The target is an AraC family transcriptional regulator from Actinomycetota.

Target sequence: MHAGVRDQFQDLIISGLLLSQRHNYSNSIGSRVEPAAPRSVRLAIQACEASPEEPITVTDMARVAGVSIRSLQDGFKKYVGMSPTEYLRDVRLNRVREDLLSERALNTSIADIAFSWGFTHLGRFAKTYHDRFGELPSETLRR

Starting minibinder: MTAEELVDEAFREIAEIYRKNGGSDIGKIKVYFHLQRTLRENPELITREHLQELVDAAREQTQ

Modelled complex:
């Protein structure tokens, strides 16, 4: 009776493949691909936008993009104007703000929304959110 | 081979399948992060047999 473990693995992998086939279009994944940027930078941007809640490292971005970490960091500085890590944080901040303005906020705390998008330190999250949007997450929620 | 090495090998093979057959970049990205999540959360599921099934599914999807 080992079929349950194998079925769970297959379900996770197949669901990922089916989701990418059905939801690879602009509605599920932001279209923040820089047209002039090298393919490696564009792939790393797509990785951040497709799965921002994952604990994505610069190593992961480089592997997906097929380049060295240094090449990726140089490309981001030149073509995006921020580091890969800063870019991921900005994606996550925007996703939190979208949720705070949506019906999800009715049933989910600010902390749980931030954690769901990959933030791990609420004090730093709140400061970073305020620096980015000019208001605290709680102020966005009150709108 | 370690689970990490098996995952790296499988991802390289899937990326090549997608490259040759016109598979989507988003599909490749999703497969990568599913494998990394499995390695992190359920490494016991990383076996050569399971990874070969994923490779076969990727080949089938892009045909």
């Amino acid at each position: 009776m080992h079929a349950g473990v194998r079925d769970q693995f297959q379900d996770l992998i197949i669901s990922g493949l089916l989701l990418s086939q059905r939801h690879n279009y602009s509605n599920s994944i932001g279209s923040r691909v820089e047209p002039a940027a090298p393919r490696s930078v564009r792939l790393a941007i797509q990785a951040c936008e497709a799965s921002p809640e994952e604990p994505i490292t610069v190593t992961d971005m480089a592997r997906v993009a097929g380049v060295s970490i240094r090449s990726l960091q140089d490309g981001f500085k030149k073509y995006v104007g921020m580091s890969p890590t800063e870019y991921l944080r900005d994606v996550r901040l925007n996703r939190v703000r979208e949720d705070l303005l949506s019906e999800r906020a009715l049933n989910t705390s600010i902390a749980d929304i931030a954690f769901s998008w990959g933030f791990t330190h609420l004090g730093r999250f709140a400061k970073t959110y305020h620096d980015r949007f000019g208001e605290l997450p709680s102020e966005t929620l009150r709108r | 081979m370690t689970a990490e090495e098996l995952v790296d090998e499988a991802f390289r093979e899937i990326a090549e399948i997608y490259r040759k057959n016109g598979g989507s970049d988003i599909g490749k990205i999703k497969v990568y992060f599913h494998l990394q999540r499995t390695l992190r959360e359920n490494p016991e599921l990383i076996t050569r047999e399971h990874l070969q099934e994923l490779v076969d599914a990727a080949r089938e999807q892009t045909q």

All structures and binding effects here are predicted by computation, and none has been measured in a lab.

## Design 1: I26L, Q36K, H50N

In the starting binder, I26 rests against target Q46, Q36 grazes target D60, and H50 lies on target F9. The three swaps probably leave the binder holding the target more tightly, so this design becomes the incumbent on predicted binding.

K36 now forms a salt bridge with target D60, while L26 only brushes target A50 and N50 has no lasting contact. Binder F11 also settles against target R63 and V64. The new charge pair is a plausible contributor, though no swap is tested alone.

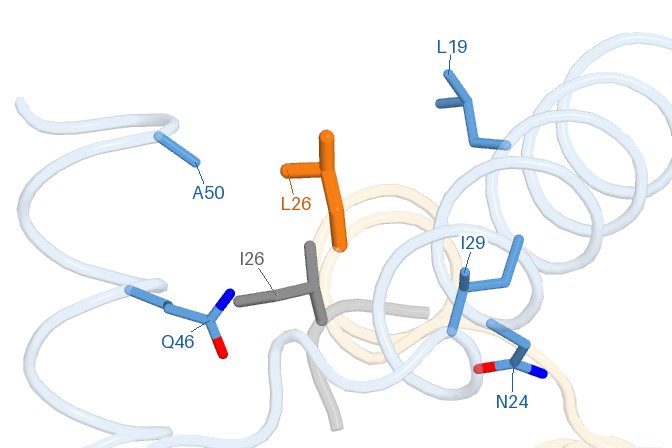
I26L near target L19, Q46 and A50, with the old side chain gray, the new one orange and target residues blue. Throughout, dashed lines are the polar contacts of just the one model drawn; the description keeps to bonds found in a majority of the models.

## Design 2: K28M, L35M

On helix 2, binder K28 hydrogen-bonds to the backbone of target V64 but sits near the positive target R39. Binder L35 skims target F9. The variant behaves as an improved binder in the predictions, and both swaps join the incumbent.

M28 leans on target L43, and M35 skims F9 as before. Trading charge repulsion for a hydrophobic contact could explain the gain, although the two swaps are not separated.

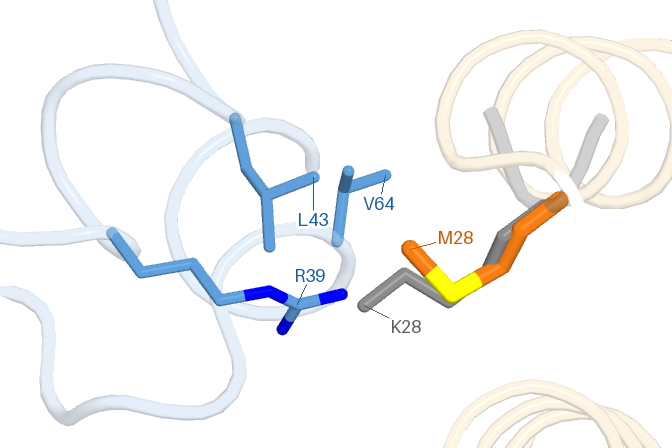
K28M with target R39, L43 and V64.

## Design 3: Y18L, L54F

Binder Y18, on helix 1, covers target G16 and L17 and hydrogen-bonds to the backbone of target I13. Binder L54, on helix 3, touches target F9 and I13. Should these swaps be adopted, the target is expected to be held more weakly, so the incumbent stays.

L18 keeps only target L17, while F54 meets target M1, V5 and F9. Both positions give up I13, and the new contacts near the target's N-terminus apparently do not compensate.

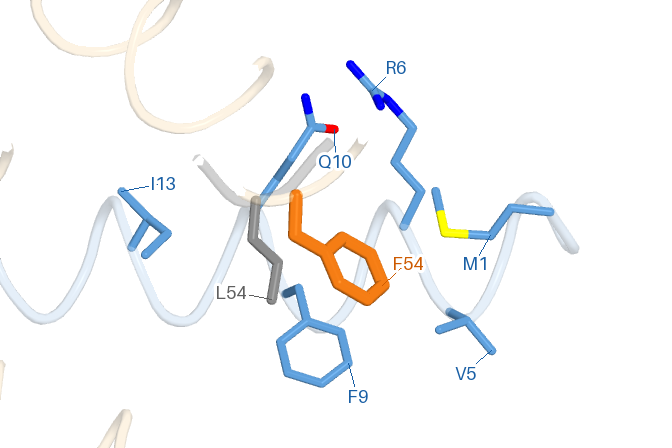
L54F among target M1, V5, F9 and I13.

## Design 4: Y32W, F33I, E53Q

On helix 2, binder Y32 hydrogen-bonds to target D60 and lies against R63 and V64, while binder F33 nestles among target A47, I56, D60 and V64. On helix 3, E53 pairs with target R6. The computed verdict is strongly destabilizing for binding, and the swaps are dropped.

The binder shifts on the target. W32 loses the hydrogen bond, I33 moves to target S51 and E54, and Q53 disengages. Reshaping both aromatics plausibly spoils their fit, and the lost salt bridge may add to the cost.

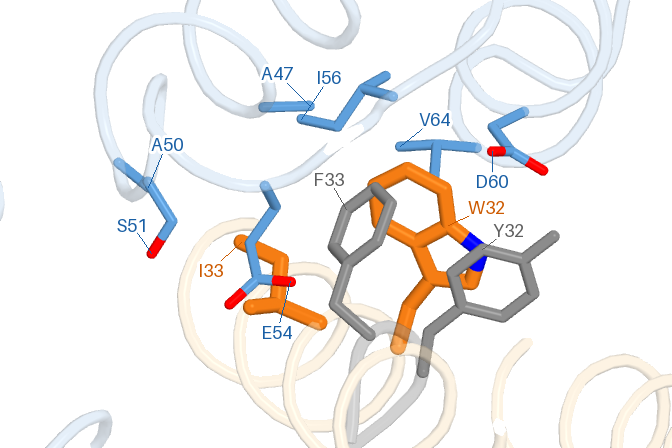
F33I and Y32W with target A47, S51, E54, I56, D60 and V64.

## Design 5: D25P

Binder D25, at the start of helix 2, makes a salt bridge with target R39 and touches target L43. Taken on its own, D25P is predicted to disfavor binding and is left out.

P25 still reaches L43 but has no charge to offer R39, which is the likeliest cost. Binder M28 also loses its contact with target L43.

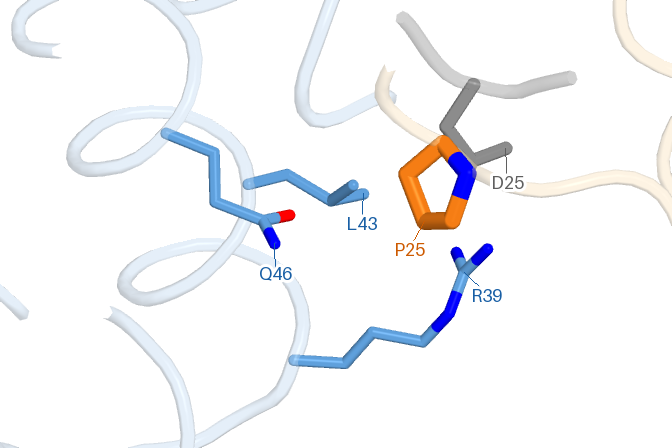
D25P beside target R39, L43 and Q46.

## Design 6: H34I, R37N

Along helix 2, binder H34 contacts target F9 and L12, and R37 forms a salt bridge with target E54. Once both swaps are in the sequence, predicted affinity is much lower, so neither is kept.

I34 retains only L12, and the short, neutral N37 hardly reaches E54. Binder R40 also comes off target P55. The broken salt bridge is a reasonable suspect, but isoleucine may carry its own penalty.

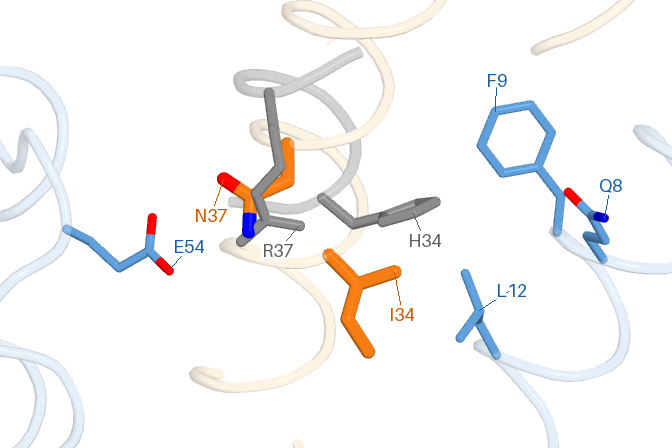
H34I and R37N with target F9, L12 and E54.

## Design 7: G23L, T38H, N50D

Binder G23, in the first loop, lightly touches target G16, L17 and S20. Binder T38 sits on target F9, and N50 grazes target R6. The predictions suggest these swaps leave the target bound less tightly, and the incumbent stands.

Each new residue gains something: L23 meets target L17, H38 hydrogen-bonds to target Q8, and D50 to the backbone of target M1. However, binder F11, M28 and V31 lose hydrophobic contacts, which may be worth more than the additions.

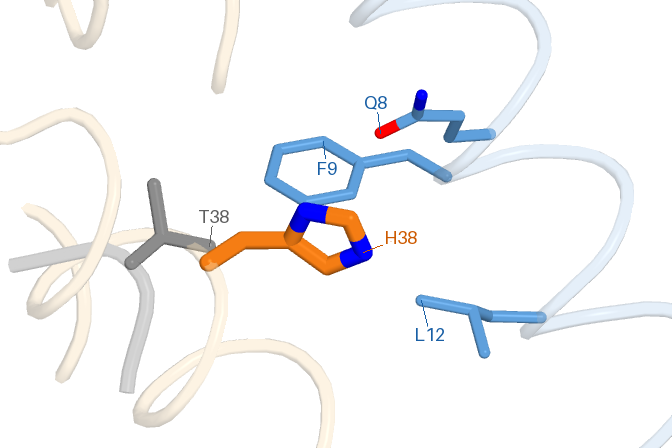
T38H next to target Q8, F9 and L12.

## Design 8: Y18R, D25V

Binder Y18 engages target I13, G16 and L17, while D25 pairs with target R39 and touches L43. As modelled, this variant behaves as a severely compromised binder and is discarded.

The binder changes position, with R18 ending up near target R39 and V25 keeping only L43. Removing that arginine's acidic partner while bringing in another positive charge probably turns attraction into repulsion.

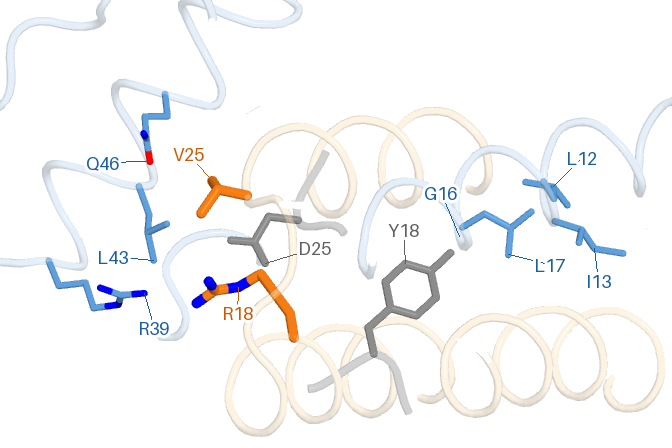
D25V and Y18R with target I13, G16, L17, R39 and L43.

## Design 9: S24T, E49D

Binder S24, in the loop before helix 2, touches target G16 and S20 and shares a backbone hydrogen bond with G16. Binder E49, on helix 3, has no regular partner. Should this pair be adopted, a weaker hold on the target is predicted, so it is set aside.

T24 keeps S20 but loses G16, and D49 remains unengaged. Binder K36 also ends up near the like-charged target R63. Threonine's branching may suit the loop poorly, but the contacts do not settle the cause.

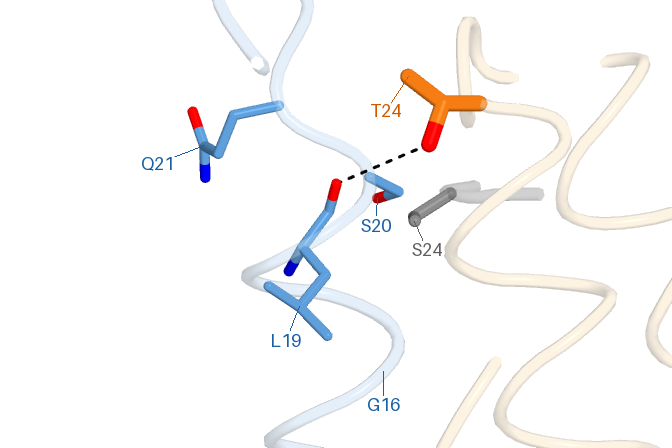
S24T near target G16, L19, S20 and Q21.

## Design 10: S24P

This swap replaces the same binder serine, with its contacts to target G16 and S20. The predicted verdict is stabilizing for binding, and S24P enters the incumbent.

P24 touches only S20, and binder Y18 loses its hydrogen bond to target I13, so contacts do not explain the gain. Proline may stiffen the loop in a useful shape. Since both threonine and proline give up G16, that loss alone cannot explain their different outcomes.

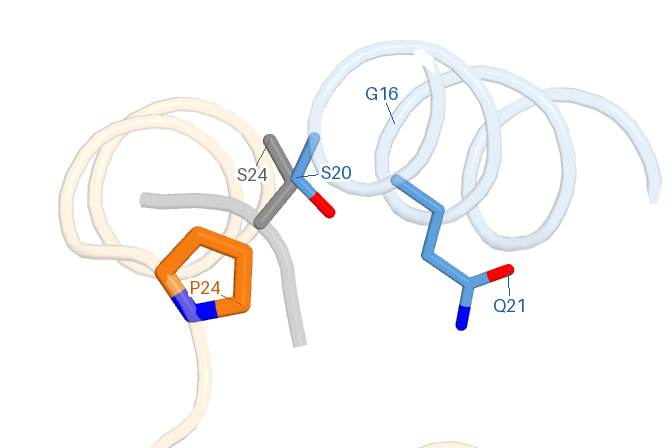
S24P with target G16, S20 and Q21.

## Design 11: N50R

Binder N50, on helix 3, makes only glancing contact with target R6 and F9. Taken on its own, N50R appears to disfavor binding heavily in the predictions, and N50 stays.

The variant cannot be placed reliably on the target, so its contacts are unknown. A long, positive side chain might crowd this spot or repel target R6.

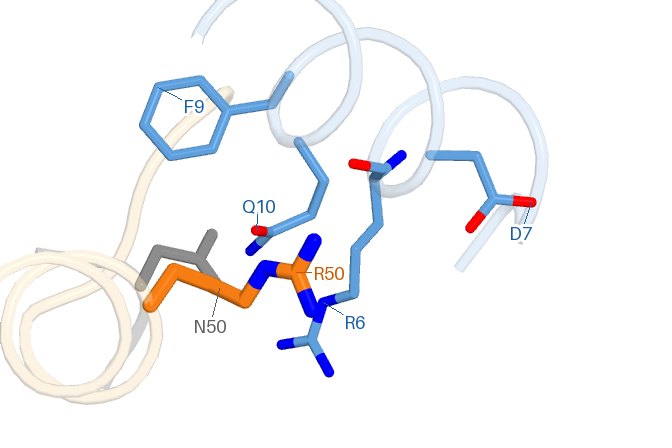
N50R laid onto the earlier design's pose, near target R6, D7, F9 and Q10.

## Design 12: Y32E, F33H, L54R

Binder Y32 and F33 together cover target A47, E54, I56, D60, R63 and V64, while binder L54 lies on target F9 and I13. With these swaps in, computed affinity is far lower, and the incumbent is unchanged.

No dependable bound arrangement emerges. Plausibly, E32 repels target D60, while H33 and R54 bring polarity to largely hydrophobic surfaces.

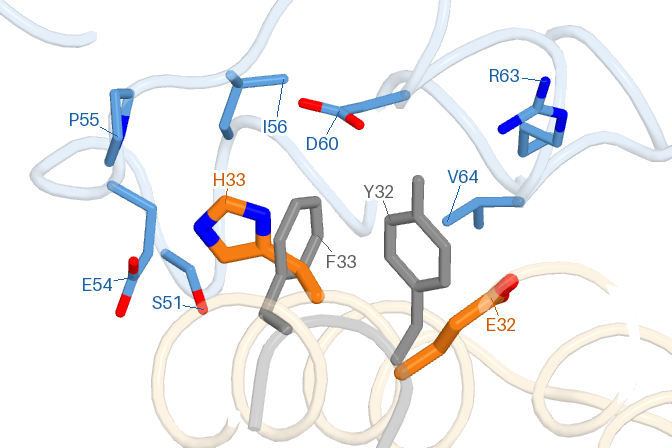
F33H and Y32E laid onto the earlier design's pose, with target E54, I56, D60, R63 and V64.

## Design 13: H34G, L45K

Binder H34 rests on target F9 and L12, and L45, in the second loop, touches target V5. The swaps are predicted to leave the target bound about as tightly, and they are not carried forward.

G34 just brushes L12, and K45 just brushes F9. The original contacts therefore seem dispensable. That points toward R37N as the problem in design 6, without proving it.

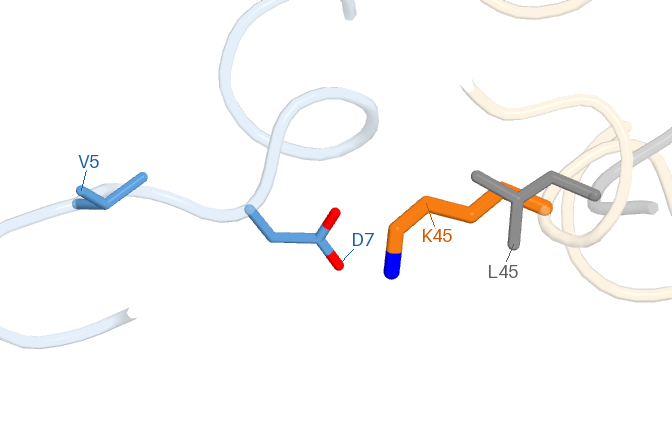
L45K beside target V5 and D7.

## Design 14: F11R

Binder F11, on helix 1, leans against target V64. Variant F11R is modelled as a greatly weakened binder and is rejected.

R11 lies along target R63 and hydrogen-bonds to its backbone, but leaves V64. Binder Y32 loses target R63, and M28 loses target L43. The hydrogen bond likely cannot repay the lost hydrophobic cover and the extra positive charge beside an arginine.

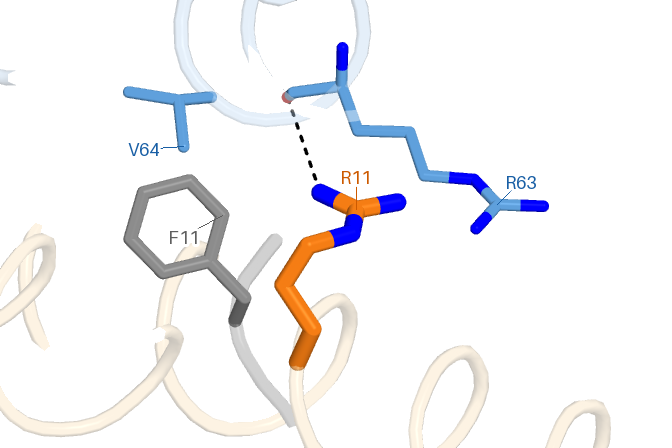
F11R with target R63 and V64.

## Design 15: Y32F

Binder Y32 lies across target D60, R63 and V64 and hydrogen-bonds to D60. The swap removes just its hydroxyl. Should Y32F be adopted, the target is expected to be held far more weakly, so tyrosine stays.

F32 touches the same residues without the hydrogen bond, and neighboring binder F33 loses target D60 and V64. The hydroxyl probably both binds D60 and helps position the aromatic pair.

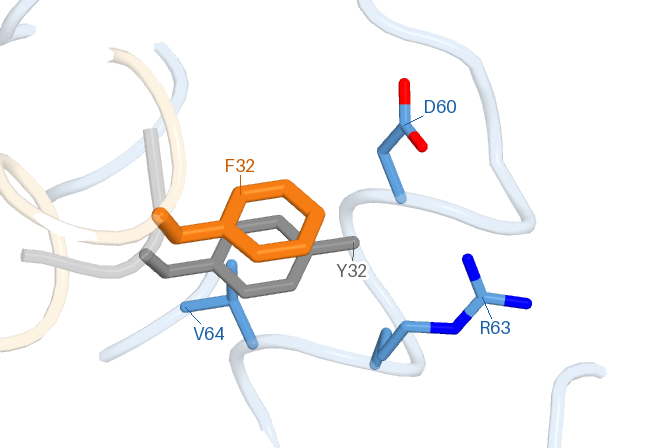
Y32F against target D60, R63 and V64.

## Design 16: G27Y, F33W, Q61L

Binder G27 skims target G16 and S20, F33 sits among target A47, E54, I56, D60 and V64, and Q61 touches target L17. The modelled verdict is sharply destabilizing for binding, and none of the swaps is kept.

Y27 spreads over target L12, S15, G16 and L19, and L61 adds target I14. W33 hydrogen-bonds to the backbone of target A47 but leaves E54 and V64. With so much added contact, the drop has no clear explanation, though the larger rings may strain the fit.

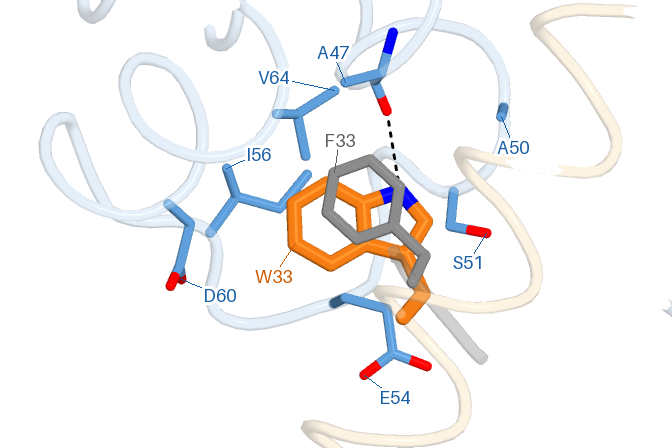
F33W among target A47, S51, I56, D60 and V64.

## Design 17: R40A

Binder R40, late in helix 2, forms a salt bridge with target E54 and rests on target P55. By itself, R40A is computed to disfavor binding, so the incumbent remains.

A40 reaches neither residue, which likely accounts for the loss. Binder R37, which also pairs with target E54, apparently does not make R40 redundant.

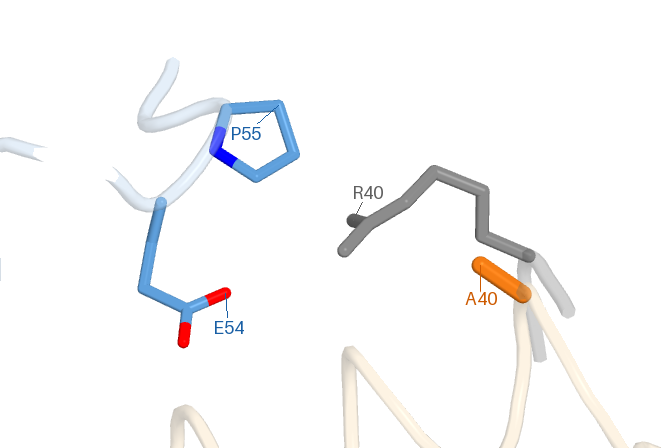
R40A with target E54 and P55.

## The final design

The best overall is design 10, which carries S24P, I26L, K28M, L35M, Q36K and H50N. It is predicted to bind far better than the start, with a confidently modelled interface.

Final sequence: MTAEELVDEAFREIAEIYRKNGGPDLGMIKVYFHMKRTLRENPELITRENLQELVDAAREQTQ

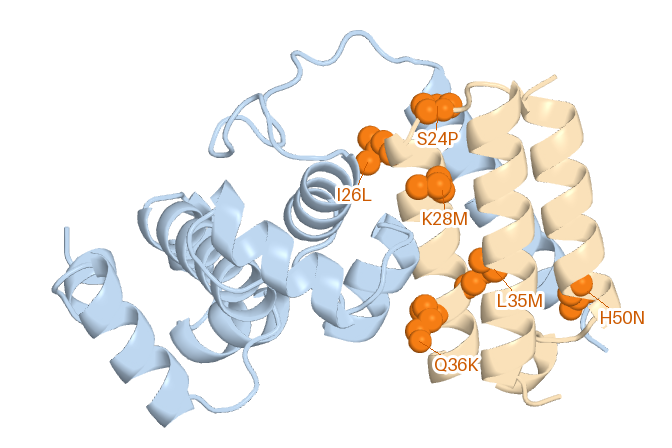
The whole final complex, with the target pale blue, the binder pale orange and side chains that differ from the start as orange spheres.

## What this target wants

The predictions favor an interface built on binder helix 2, with tyrosine at 32 to hydrogen-bond to target D60 and phenylalanine at 33 to fit among target A47, I56 and V64. Around this pair they favor complementary charges: D25 for target R39, K36 for target D60, and R37 and R40 for target E54.

The preferred supporting residues are F11 on target V64, M28 on target L43, Y18 on target L17, L54 on target F9 and I13, and proline at loop position 24. Single swaps back the choices at binder 11, 24, 25, 32 and 40, while the others rest on combined changes. Binder 34 and 45 look more tolerant.

The predictions argue against positive charge near target R39, arginine at binder 11 or 50, and losing the Y32 hydroxyl. They also discourage adding bulk just to gain contacts, especially where existing ones are displaced.